The target is a bacterial transposase IS200-like domain-containing protein.

Target sequence: MSHTFSQLLYHLVFSTKDREALIHPGLRDDLYPYIAGIVRNERGTLLAIGGMPDHVHLLVRLKPVVCLSDLLRSVKANSSGWIP

Starting nanobody binder, numbered sequentially like the target rather than by an antibody scheme: QVQLVETGGGLVQAGGSLRLSCAASGRTISNYYLAWFRQAPGTEREFVALILPSGFALYADSVKGRFVISRDNDKNMAYLQMNSLKSEDTAIYYCGAVKDNGRAVSPLFGGTAYWGQGTQVTVSS

The predicted pose of the binder on its target:
């Protein structure tokens, strides 16, 4: 059976509290690799990450067994001081 | 539907540049995610770039800084400007479109996605 293009790709958006401009280049250089680690630990693949000082965009590929809500909770919990 | 037709592929020398175009027809794509994926022989399709309806763009690490995705909603077009091309960029490039439903979490490029037929890019060393 040939593989079909997966429906497991997700675009996720996380904003800072009150859209405050907190994610400056120095923080970004530490935060983005940290988020990549969280995604990998949840058995996902981070295809892309980017954003502005007030929000972060993720493009992730998840295996079917990975619970998306658990991933979101893990990212928010581990980044709470940075991303509300 | 939406039909997508890619153009602009071809043979280019390493270090060169190429601009791909994706013409959409059937519906206005202003509220669609637009993306470029590529596939080399013997591999699965891989993500290259994504542009949101807002104009915000995301890139695979392998192309960041070299490729620029853009959109022109008035012309119903997406583009991929490819600079500093490497032999590793040789692939068939596919344009994709998925309607944005306004959710904070958006499944992309599944059964509701539209795809073009692809355009070949070959980078000679």
């Amino acid at each position: 059976m040939s593989h079909t293009f997966s429906q497991l790709l997700y675009h996720l958006v996380f904003s800072t509290k009150d859209r405050e401009a907190l994610i400056h280049p120095g923080l970004r250089d530490d935060l983005y690799p940290y988020i990549a680690g969280i995604v990998r630990n949840e058995r996902g693949t981070l295809l892309a990450i980017g954003g502005m000082p007030d929000h972060v965009h993720l493009l992730v590929r998840l295996k079917p067994v990975v619970c998306l809500s658990d991933l979101l909770r893990s990212v928010k919990a581990n980044s709470s001081g940075w991303i509300p | 539907q939406v039909q997508l037709v890619e153009t602009g592929g071809g043979l280019v020398q390493a270090g060169g540049s190429l601009r791909l175009s994706c013409a959409a027809s059937g519906r206005t794509i202003s509220n669609y995610y637009l993306a470029w994926f590529r596939q080399a022989p013997g591999t699965e399709r891989e993500f290259v770039a994504l542009i949101l309806p807002s104009g915000f763009a995301l890139y695979a690490d392998s192309v960041k800084g070299r490729f620029v995705i853009s959109r022109d909603n008035d012309k119903n077009m997406a583009y991929l400007q490819m600079n500093s091309l490497k032999s590793e960029d040789t692939a068939i490039y596919y344009c994709g479109a998925v309607k944005d439903n306004g959710r904070a979490v958006s499944p992309l490029f599944g059964g509701t996605a539209y795809w073009g037929q692809g355009t070949q890019v070959t980078v000679s060393s």

Nothing here was measured at the bench: every structure and outcome is a computed prediction.

## Variant 1: Leu58→Phe + Pro107→Leu

The binder's Leu58, in CDR2, lies against target Ala48, Ile49 and His57, and Pro107, in CDR3, rests on target Tyr10. The predicted outcome for engagement of the target is a loss, so the starting design remains the incumbent, the best so far.

Leu107 keeps Tyr10 and adds target Leu8, but Phe58 holds only Ala48. A rigid ring may fit this patch less well than leucine, though either edit could be responsible.

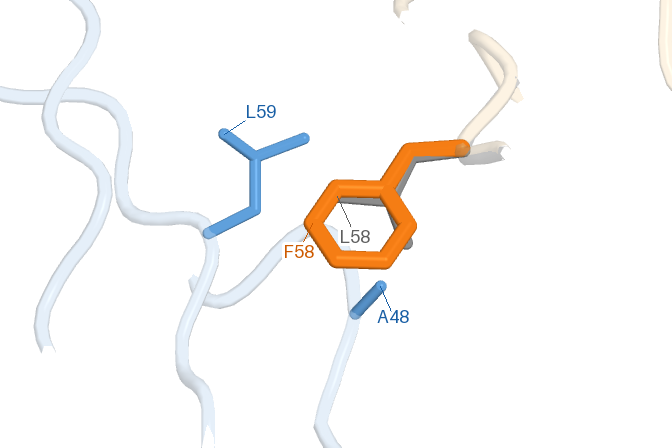
Leu58→Phe near target Ala48 and Leu59, with the old binder laid onto the new pose; old side chains are gray, new ones orange and target residues blue. These views use one predicted model apiece and draw its polar contacts as dashes; some don't hold up in repeat predictions, and the text doesn't count them.

## Variant 2: Leu108→Arg + Gly111→Asp

In CDR3, Leu108 makes a backbone hydrogen bond with target Leu9 and packs against Leu9 and His11. Gly111 has no steady contact. The thing to know about this pair is that it greatly weakens the predicted interaction.

No reliable pose emerges. Burying arginine's charge beside a leucine is a plausible cause, although aspartate could also restrict a loop that needs glycine's flexibility.

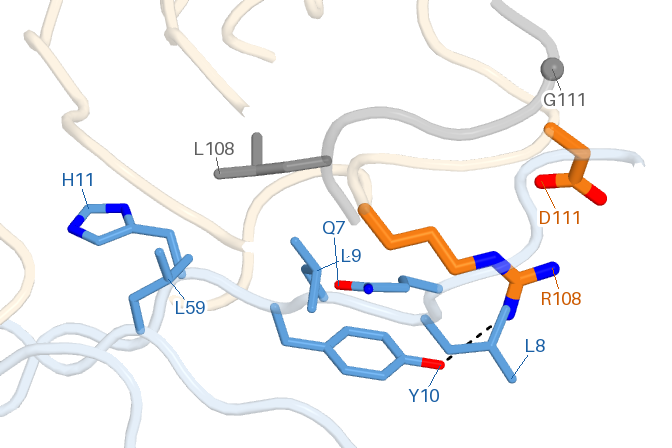
Leu108→Arg + Gly111→Asp, with target residues Gln7 through His11 and Leu59.

## Variant 3: Tyr33→Thr + Leu58→Gln

Tyr33, in CDR1, both hydrogen-bonds to and leans on target His11, while Leu58 covers target Ala48, Ile49 and His57. In simulations of the complex, this variant binds far less favorably than the incumbent.

Its placement is too uncertain to read contacts from. Threonine is probably too short to reach His11, and glutamine puts a polar amide on a largely nonpolar patch.

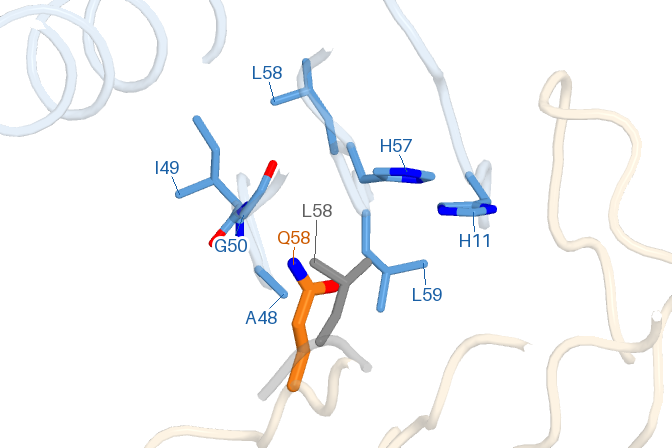
Leu58→Gln, with target residues including Ala48, Ile49 and His57.

## Variant 4: Val98→Ser + Ala104→Glu

Both positions are in CDR3. Val98 has no steady contact, and Ala104 pairs its backbone with target Val13. The predicted outcome is an improvement, and this variant becomes the incumbent.

Glu104 keeps the backbone bond and adds a salt bridge to target Lys76. That charge pairing is the visible explanation, but Ser98, still without a steady contact, could help by shaping the loop.

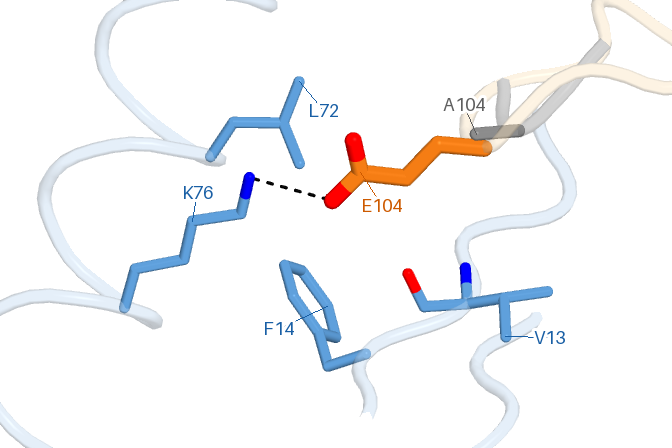
Ala104→Glu, with target Val13, Phe14, Leu72 and Lys76.

## Variant 5: Leu108→Ile + Phe109→Trp

Leu108 sits against target Leu9 and His11, and its CDR3 neighbor Phe109 also touches Leu9. Together these edits weaken the predicted interaction, and neither is kept.

Ile108 preserves the backbone bond and packing while adding target Tyr10, and Trp109 still meets Leu9. The contacts do not explain the loss.

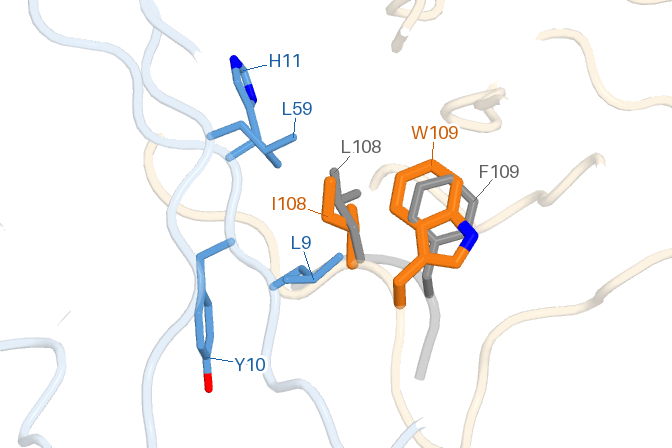
Leu108→Ile + Phe109→Trp, with target Leu9, Tyr10, His11 and Leu59.

## Variant 6: Phe56→Leu + Pro107→Asp

Phe56, in CDR2, spreads over target Gly50, Gly51, Met52 and His57, and Pro107 rests on target Tyr10. The modelled variant binds far less favorably than the incumbent.

Leu56 retains only His57. Glycines leave the backbone exposed, and a flat ring probably covers it better than a branched chain. Asp107 still touches Tyr10, but its charge may add to the cost.

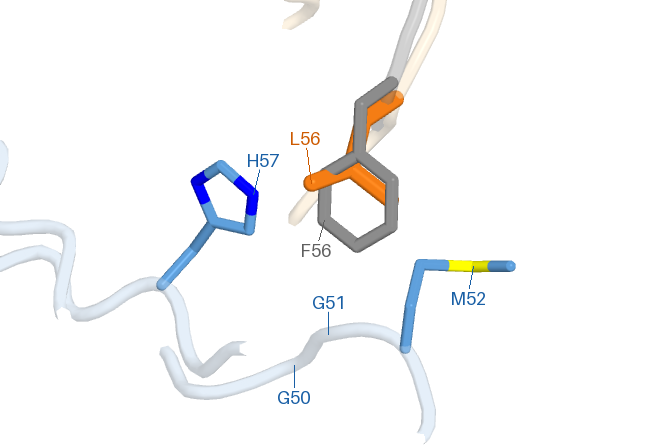
Phe56→Leu, with target Gly50, Gly51, Met52 and His57.

## Variant 7: Leu52→Trp + Leu108→Trp

Leu52, in CDR2, packs on target His11, as does Leu108, which also touches target Leu9. The predicted outcome for engagement is a loss, and the incumbent stands.

Trp52 adds packing and a hydrogen bond with target His57, while Trp108 trades His11 for Tyr10. New contacts appear elsewhere too, yet more contact need not mean better fit: two bulky rings may crowd this region.

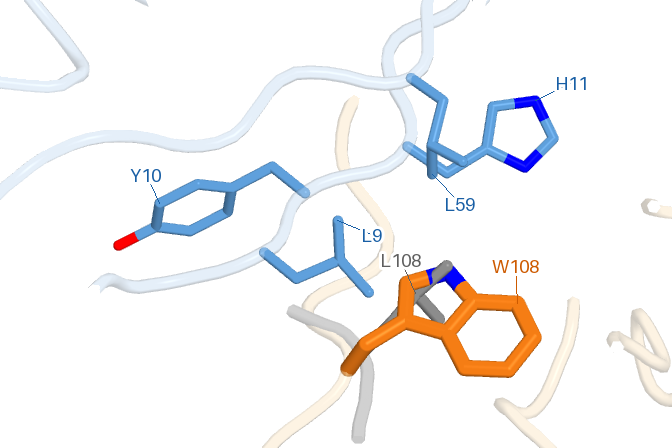
Leu108→Trp, with target Leu9, Tyr10, His11 and Leu59.

## Variant 8: Ser106→Asn + Leu108→Val

These CDR3 residues make backbone hydrogen bonds to target His11 and Leu9, respectively, and Leu108 packs against both. The pair strengthens the predicted interaction and is carried into a new incumbent.

The backbone bonds persist, and Val108 shifts its packing from His11 to Tyr10. Valine favors an extended backbone, which may suit pairing with this target strand, though its share cannot be separated from Asn106's. The gain comes even as Glu104 loses its salt bridge to target Lys76.

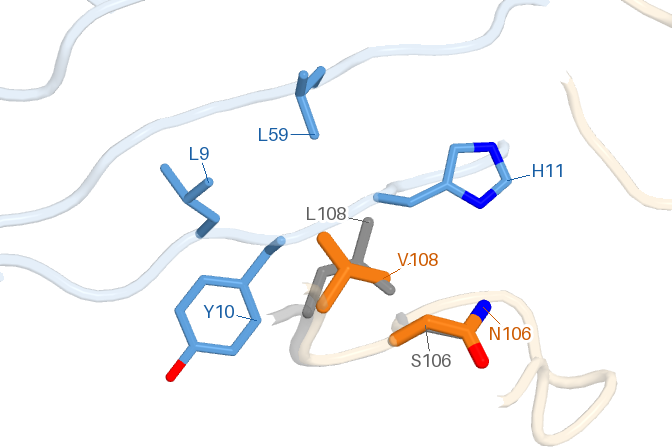
Ser106→Asn + Leu108→Val, with target Leu9, Tyr10, His11 and Leu59.

## Variant 9: Tyr33→Ser + Val108→Leu

Tyr33 supplies a hydrogen bond and packing to target His11, and Val108 lies against target Leu9 and Tyr10. In simulations, this variant binds about as favorably as the incumbent, which stays.

Ser33 makes no steady contact, but Leu108 and Asn106 now pack on His11, perhaps compensating. Tyrosine at binder position 33 thus appears dispensable in at least this setting.

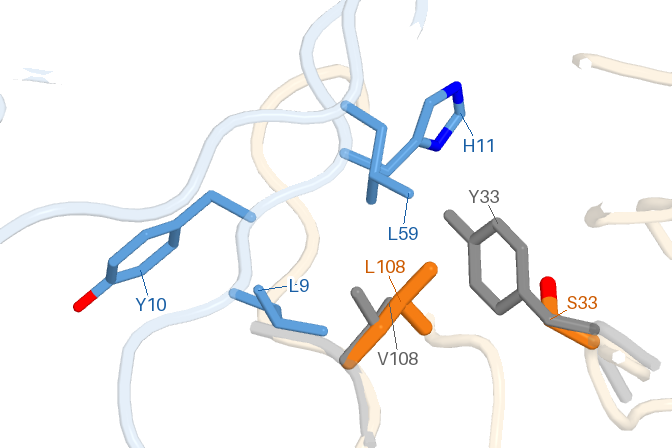
Tyr33→Ser + Val108→Leu, with target Leu9, Tyr10, His11 and Leu59.

## Variant 10: Tyr33→Ser + Glu104→Tyr

Tyr33 again starts on target His11, and Glu104 holds target Val13 through its backbone. The predicted outcome is a large loss.

Ser33 lets go of His11, although Val108 picks up contact there. Tyr104 keeps the backbone bond and packs on Val13, while binder Leu50 slips off target Leu59. The ring at 104 may be awkward, or Ser33 may be tolerable only alongside Leu108.

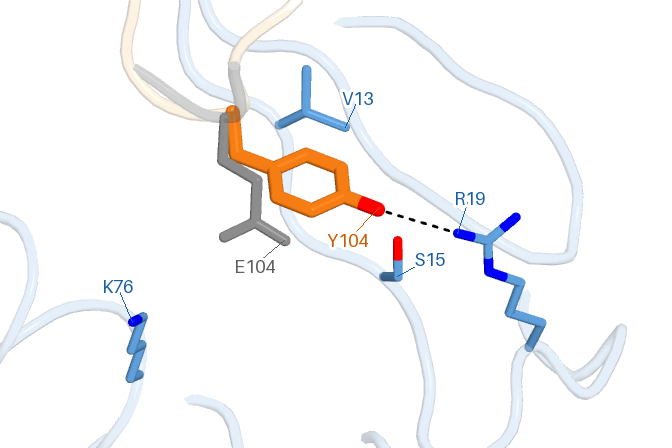
Glu104→Tyr, with target Val13, Ser15, Arg19 and Lys76.

## Variant 11: Glu104→Met + Pro107→Val

Glu104 is backbone-bonded to target Val13, and Pro107 touches target Tyr10. The thing to know about these edits is that they leave the predicted interaction about where it was, so neither is adopted.

Met104 keeps the bond and adds packing on Val13, and Val107 stays on Tyr10. Neither the negative charge nor the proline ring seems essential here.

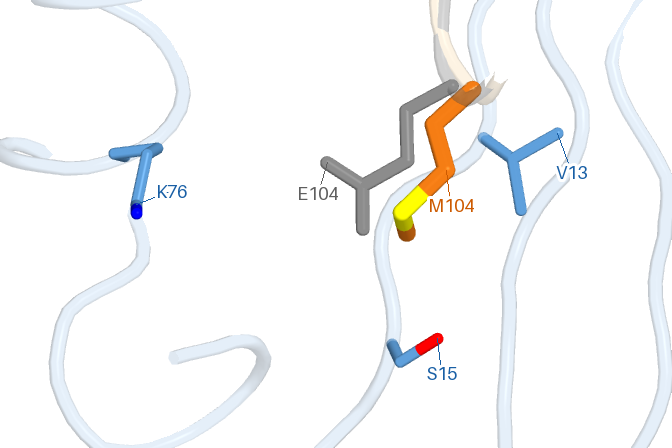
Glu104→Met, with target Val13, Ser15 and Lys76.

## Variant 12: Leu52→Asp + Tyr59→Val

In CDR2, Leu52 packs on target His11, while Tyr59 only grazes target Leu47 and Ala48. The modelled variant binds about as favorably as the incumbent, which is retained.

Asp52 brushes target His11 and His57, Val59 brushes Ala48, and Val108 gains contact with His11. Both edited positions probably lie at the rim, where water can still reach a charge.

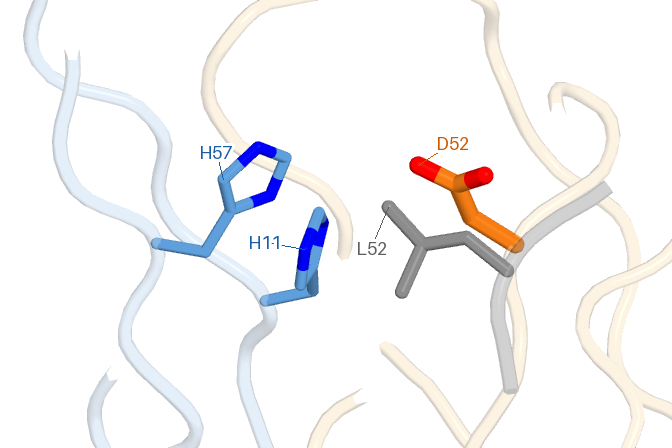
Leu52→Asp, with target His11 and His57.

## Variant 13: Leu52→Tyr + Asn106→Arg

Both binder residues meet target His11, Leu52 with its side chain and Asn106 with its backbone. The predicted outcome for engagement is a severe loss.

The binder finds no dependable pose. A ring at 52 also featured in the Trp52 loss, so bulk there is suspect, but a long, positively charged arginine could equally disturb the strand pairing.

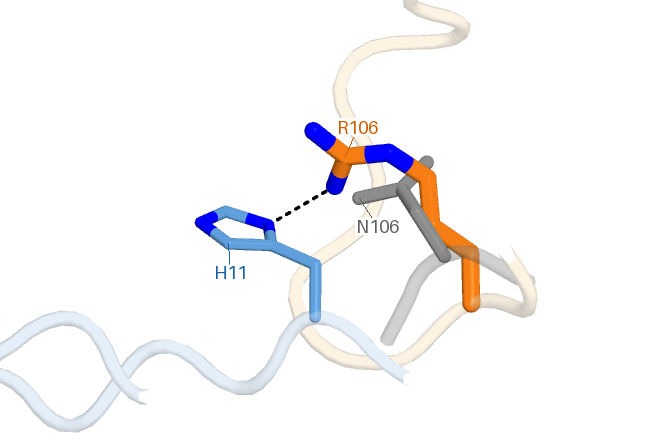
Asn106→Arg, with target His11.

## Variant 14: Tyr59→Ile + Asn106→His

Tyr59 skims target Leu47 and Ala48, and Asn106 is backbone-bonded to target His11. These edits weaken the predicted interaction and are dropped.

Ile59 skims Ala48 and His106 keeps the bond, so the contacts offer little explanation. Since the similar Val59 was tolerated in variant 12, suspicion leans toward the histidine.

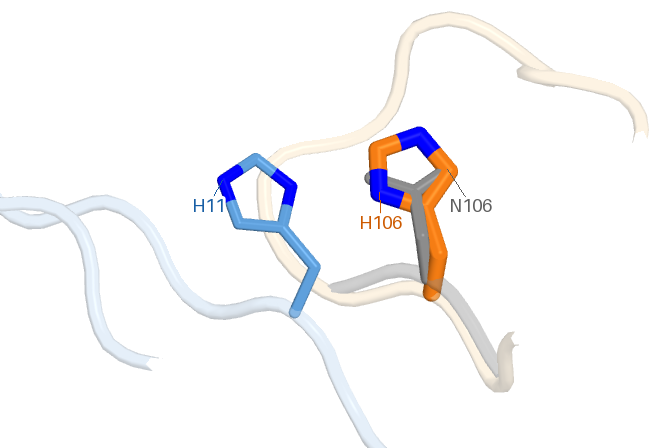
Asn106→His, with target His11.

## Variant 15: Glu104→Leu + Asn106→Thr

Glu104 and Asn106 pair their backbones with target Val13 and His11. In simulations, the variant binds about as favorably as the incumbent and does not replace it.

Both bonds survive, and Leu104 packs on Val13. Main-chain bonds do not require a particular side chain, which likely explains this latitude.

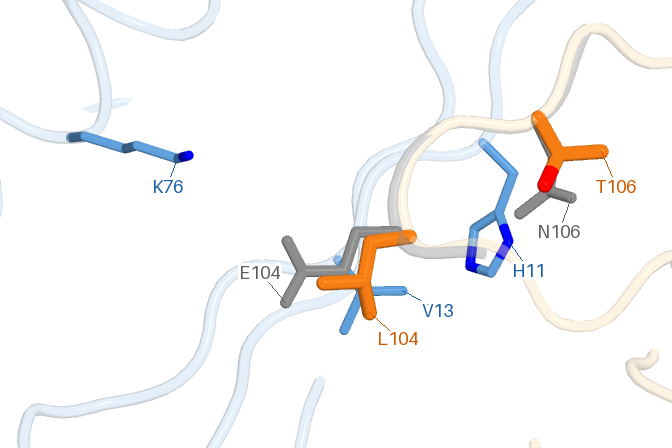
Glu104→Leu + Asn106→Thr, with target His11, Val13 and Lys76.

## Variant 16: Asn106→Gln + Thr112→Asn

Asn106 bonds through its backbone to target His11, while Thr112, farther along CDR3, has no steady contact. The predicted outcome is an improvement, and both edits enter the incumbent.

Gln106 keeps the same bond, Asn112 has no steady contact either, and Glu104 now packs on target Val13. The loop may settle more comfortably, but the contacts do not show which edit helps.

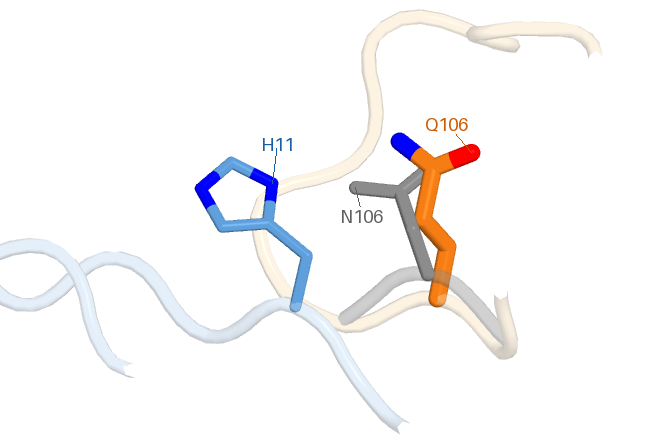
Asn106→Gln, with target His11.

## Variant 17: Phe56→Ile + Val108→Arg

Phe56 covers target Gly50, Gly51 and His57, and Val108 sits against target Leu9 and Tyr10. This pair sharply weakens the predicted interaction.

No trustworthy pose remains. Removing the ring at 56 and placing arginine at 108 have each accompanied a large loss before, so both may contribute, by uncovering one patch and burying a charge in another.

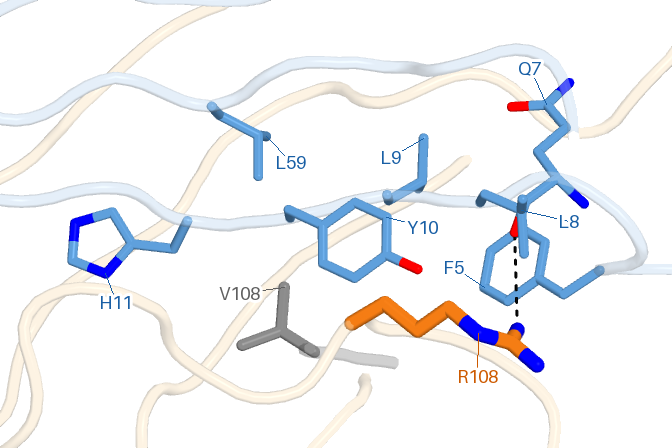
Val108→Arg, with target residues including Leu9, Tyr10, His11 and Leu59.

## Variant 18: Leu50→His + Glu104→Met

Leu50, in CDR2, packs against target Leu59, and Glu104 both bonds to and packs on target Val13. The modelled variant binds far less favorably than the incumbent.

His50 touches target His11 as well as Leu59, while Met104 keeps only the backbone bond. Met104 was tolerated in variant 11, so the likelier culprit is a polar ring disrupting a leucine-to-leucine contact.

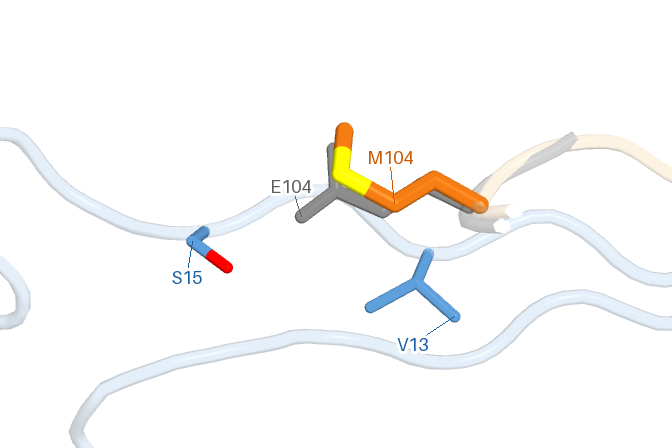
Glu104→Met, with target Val13 and Ser15.

## Variant 19: Tyr33→Asn + Phe109→Tyr

Tyr33 hydrogen-bonds to and packs on target His11, whereas Phe109 now only grazes target Leu9. The predicted outcome is a large loss, and the incumbent holds.

Asn33 has no steady contact, and Tyr109 still just grazes Leu9. Glu104 regains target Lys76 but loses its packing on Val13. Releasing His11 without a leucine at 108 may be costly, though the added hydroxyl at 109 cannot be cleared.

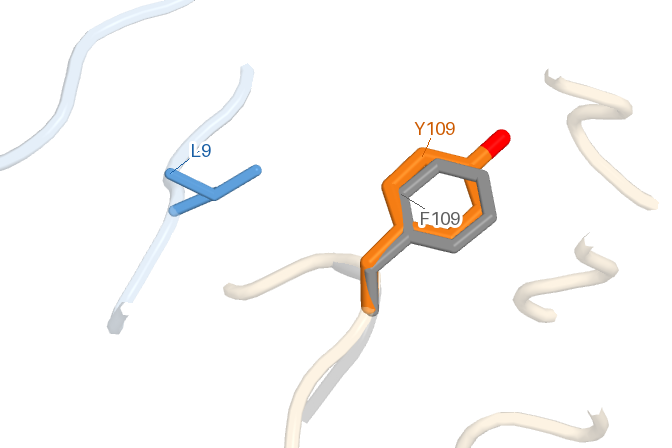
Phe109→Tyr, with target Leu9.

## What the predictions favor

The best design is variant 16, which carries Val98→Ser + Ala104→Glu + Ser106→Gln + Leu108→Val + Thr112→Asn. It has a confidently modelled interface and is predicted to bind far better than the start.

Final sequence: QVQLVETGGGLVQAGGSLRLSCAASGRTISNYYLAWFRQAPGTEREFVALILPSGFALYADSVKGRFVISRDNDKNMAYLQMNSLKSEDTAIYYCGASKDNGREVQPVFGGNAYWGQGTQVTVSS

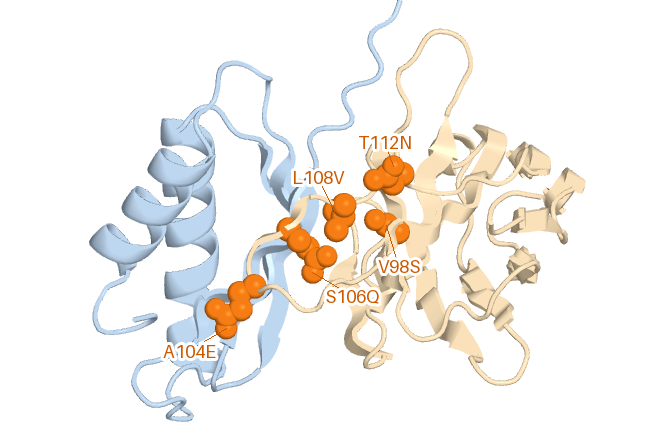
The whole final complex, with the target pale blue, the binder pale orange and the side chains that differ from the start as orange spheres.

The predictions favor a CDR3 that runs along the target's strand, with binder positions 104, 106 and 108 backbone-bonded to target Val13, His11 and Leu9. Between them, Val105 packs on target Leu12, Leu68 and Leu72, and Pro107 on Tyr10. Position 104 accepts glutamate, methionine or leucine, and the salt bridge to target Lys76 is optional. Position 106 suits a neutral polar side chain such as glutamine, 107 proline or valine, and 108 valine or leucine.

Beside this strand, the models favor nonpolar cover: binder Phe56 over target Gly50 and Gly51, Leu58 on Ala48 and Ile49, and Leu50 and framework Phe47 on Leu59. Tyr33 is best kept on target His11, since its removal was tolerated only alongside Leu108.

Changes to avoid in the binder are arginine at 106 or 108, aspartate at 107, histidine at 50 or 106, large rings at 52, 104 or 108, and replacement of Phe56, Leu58 or Phe109. Because every edit came paired with another, these are leanings of the predictions rather than verdicts on single residues.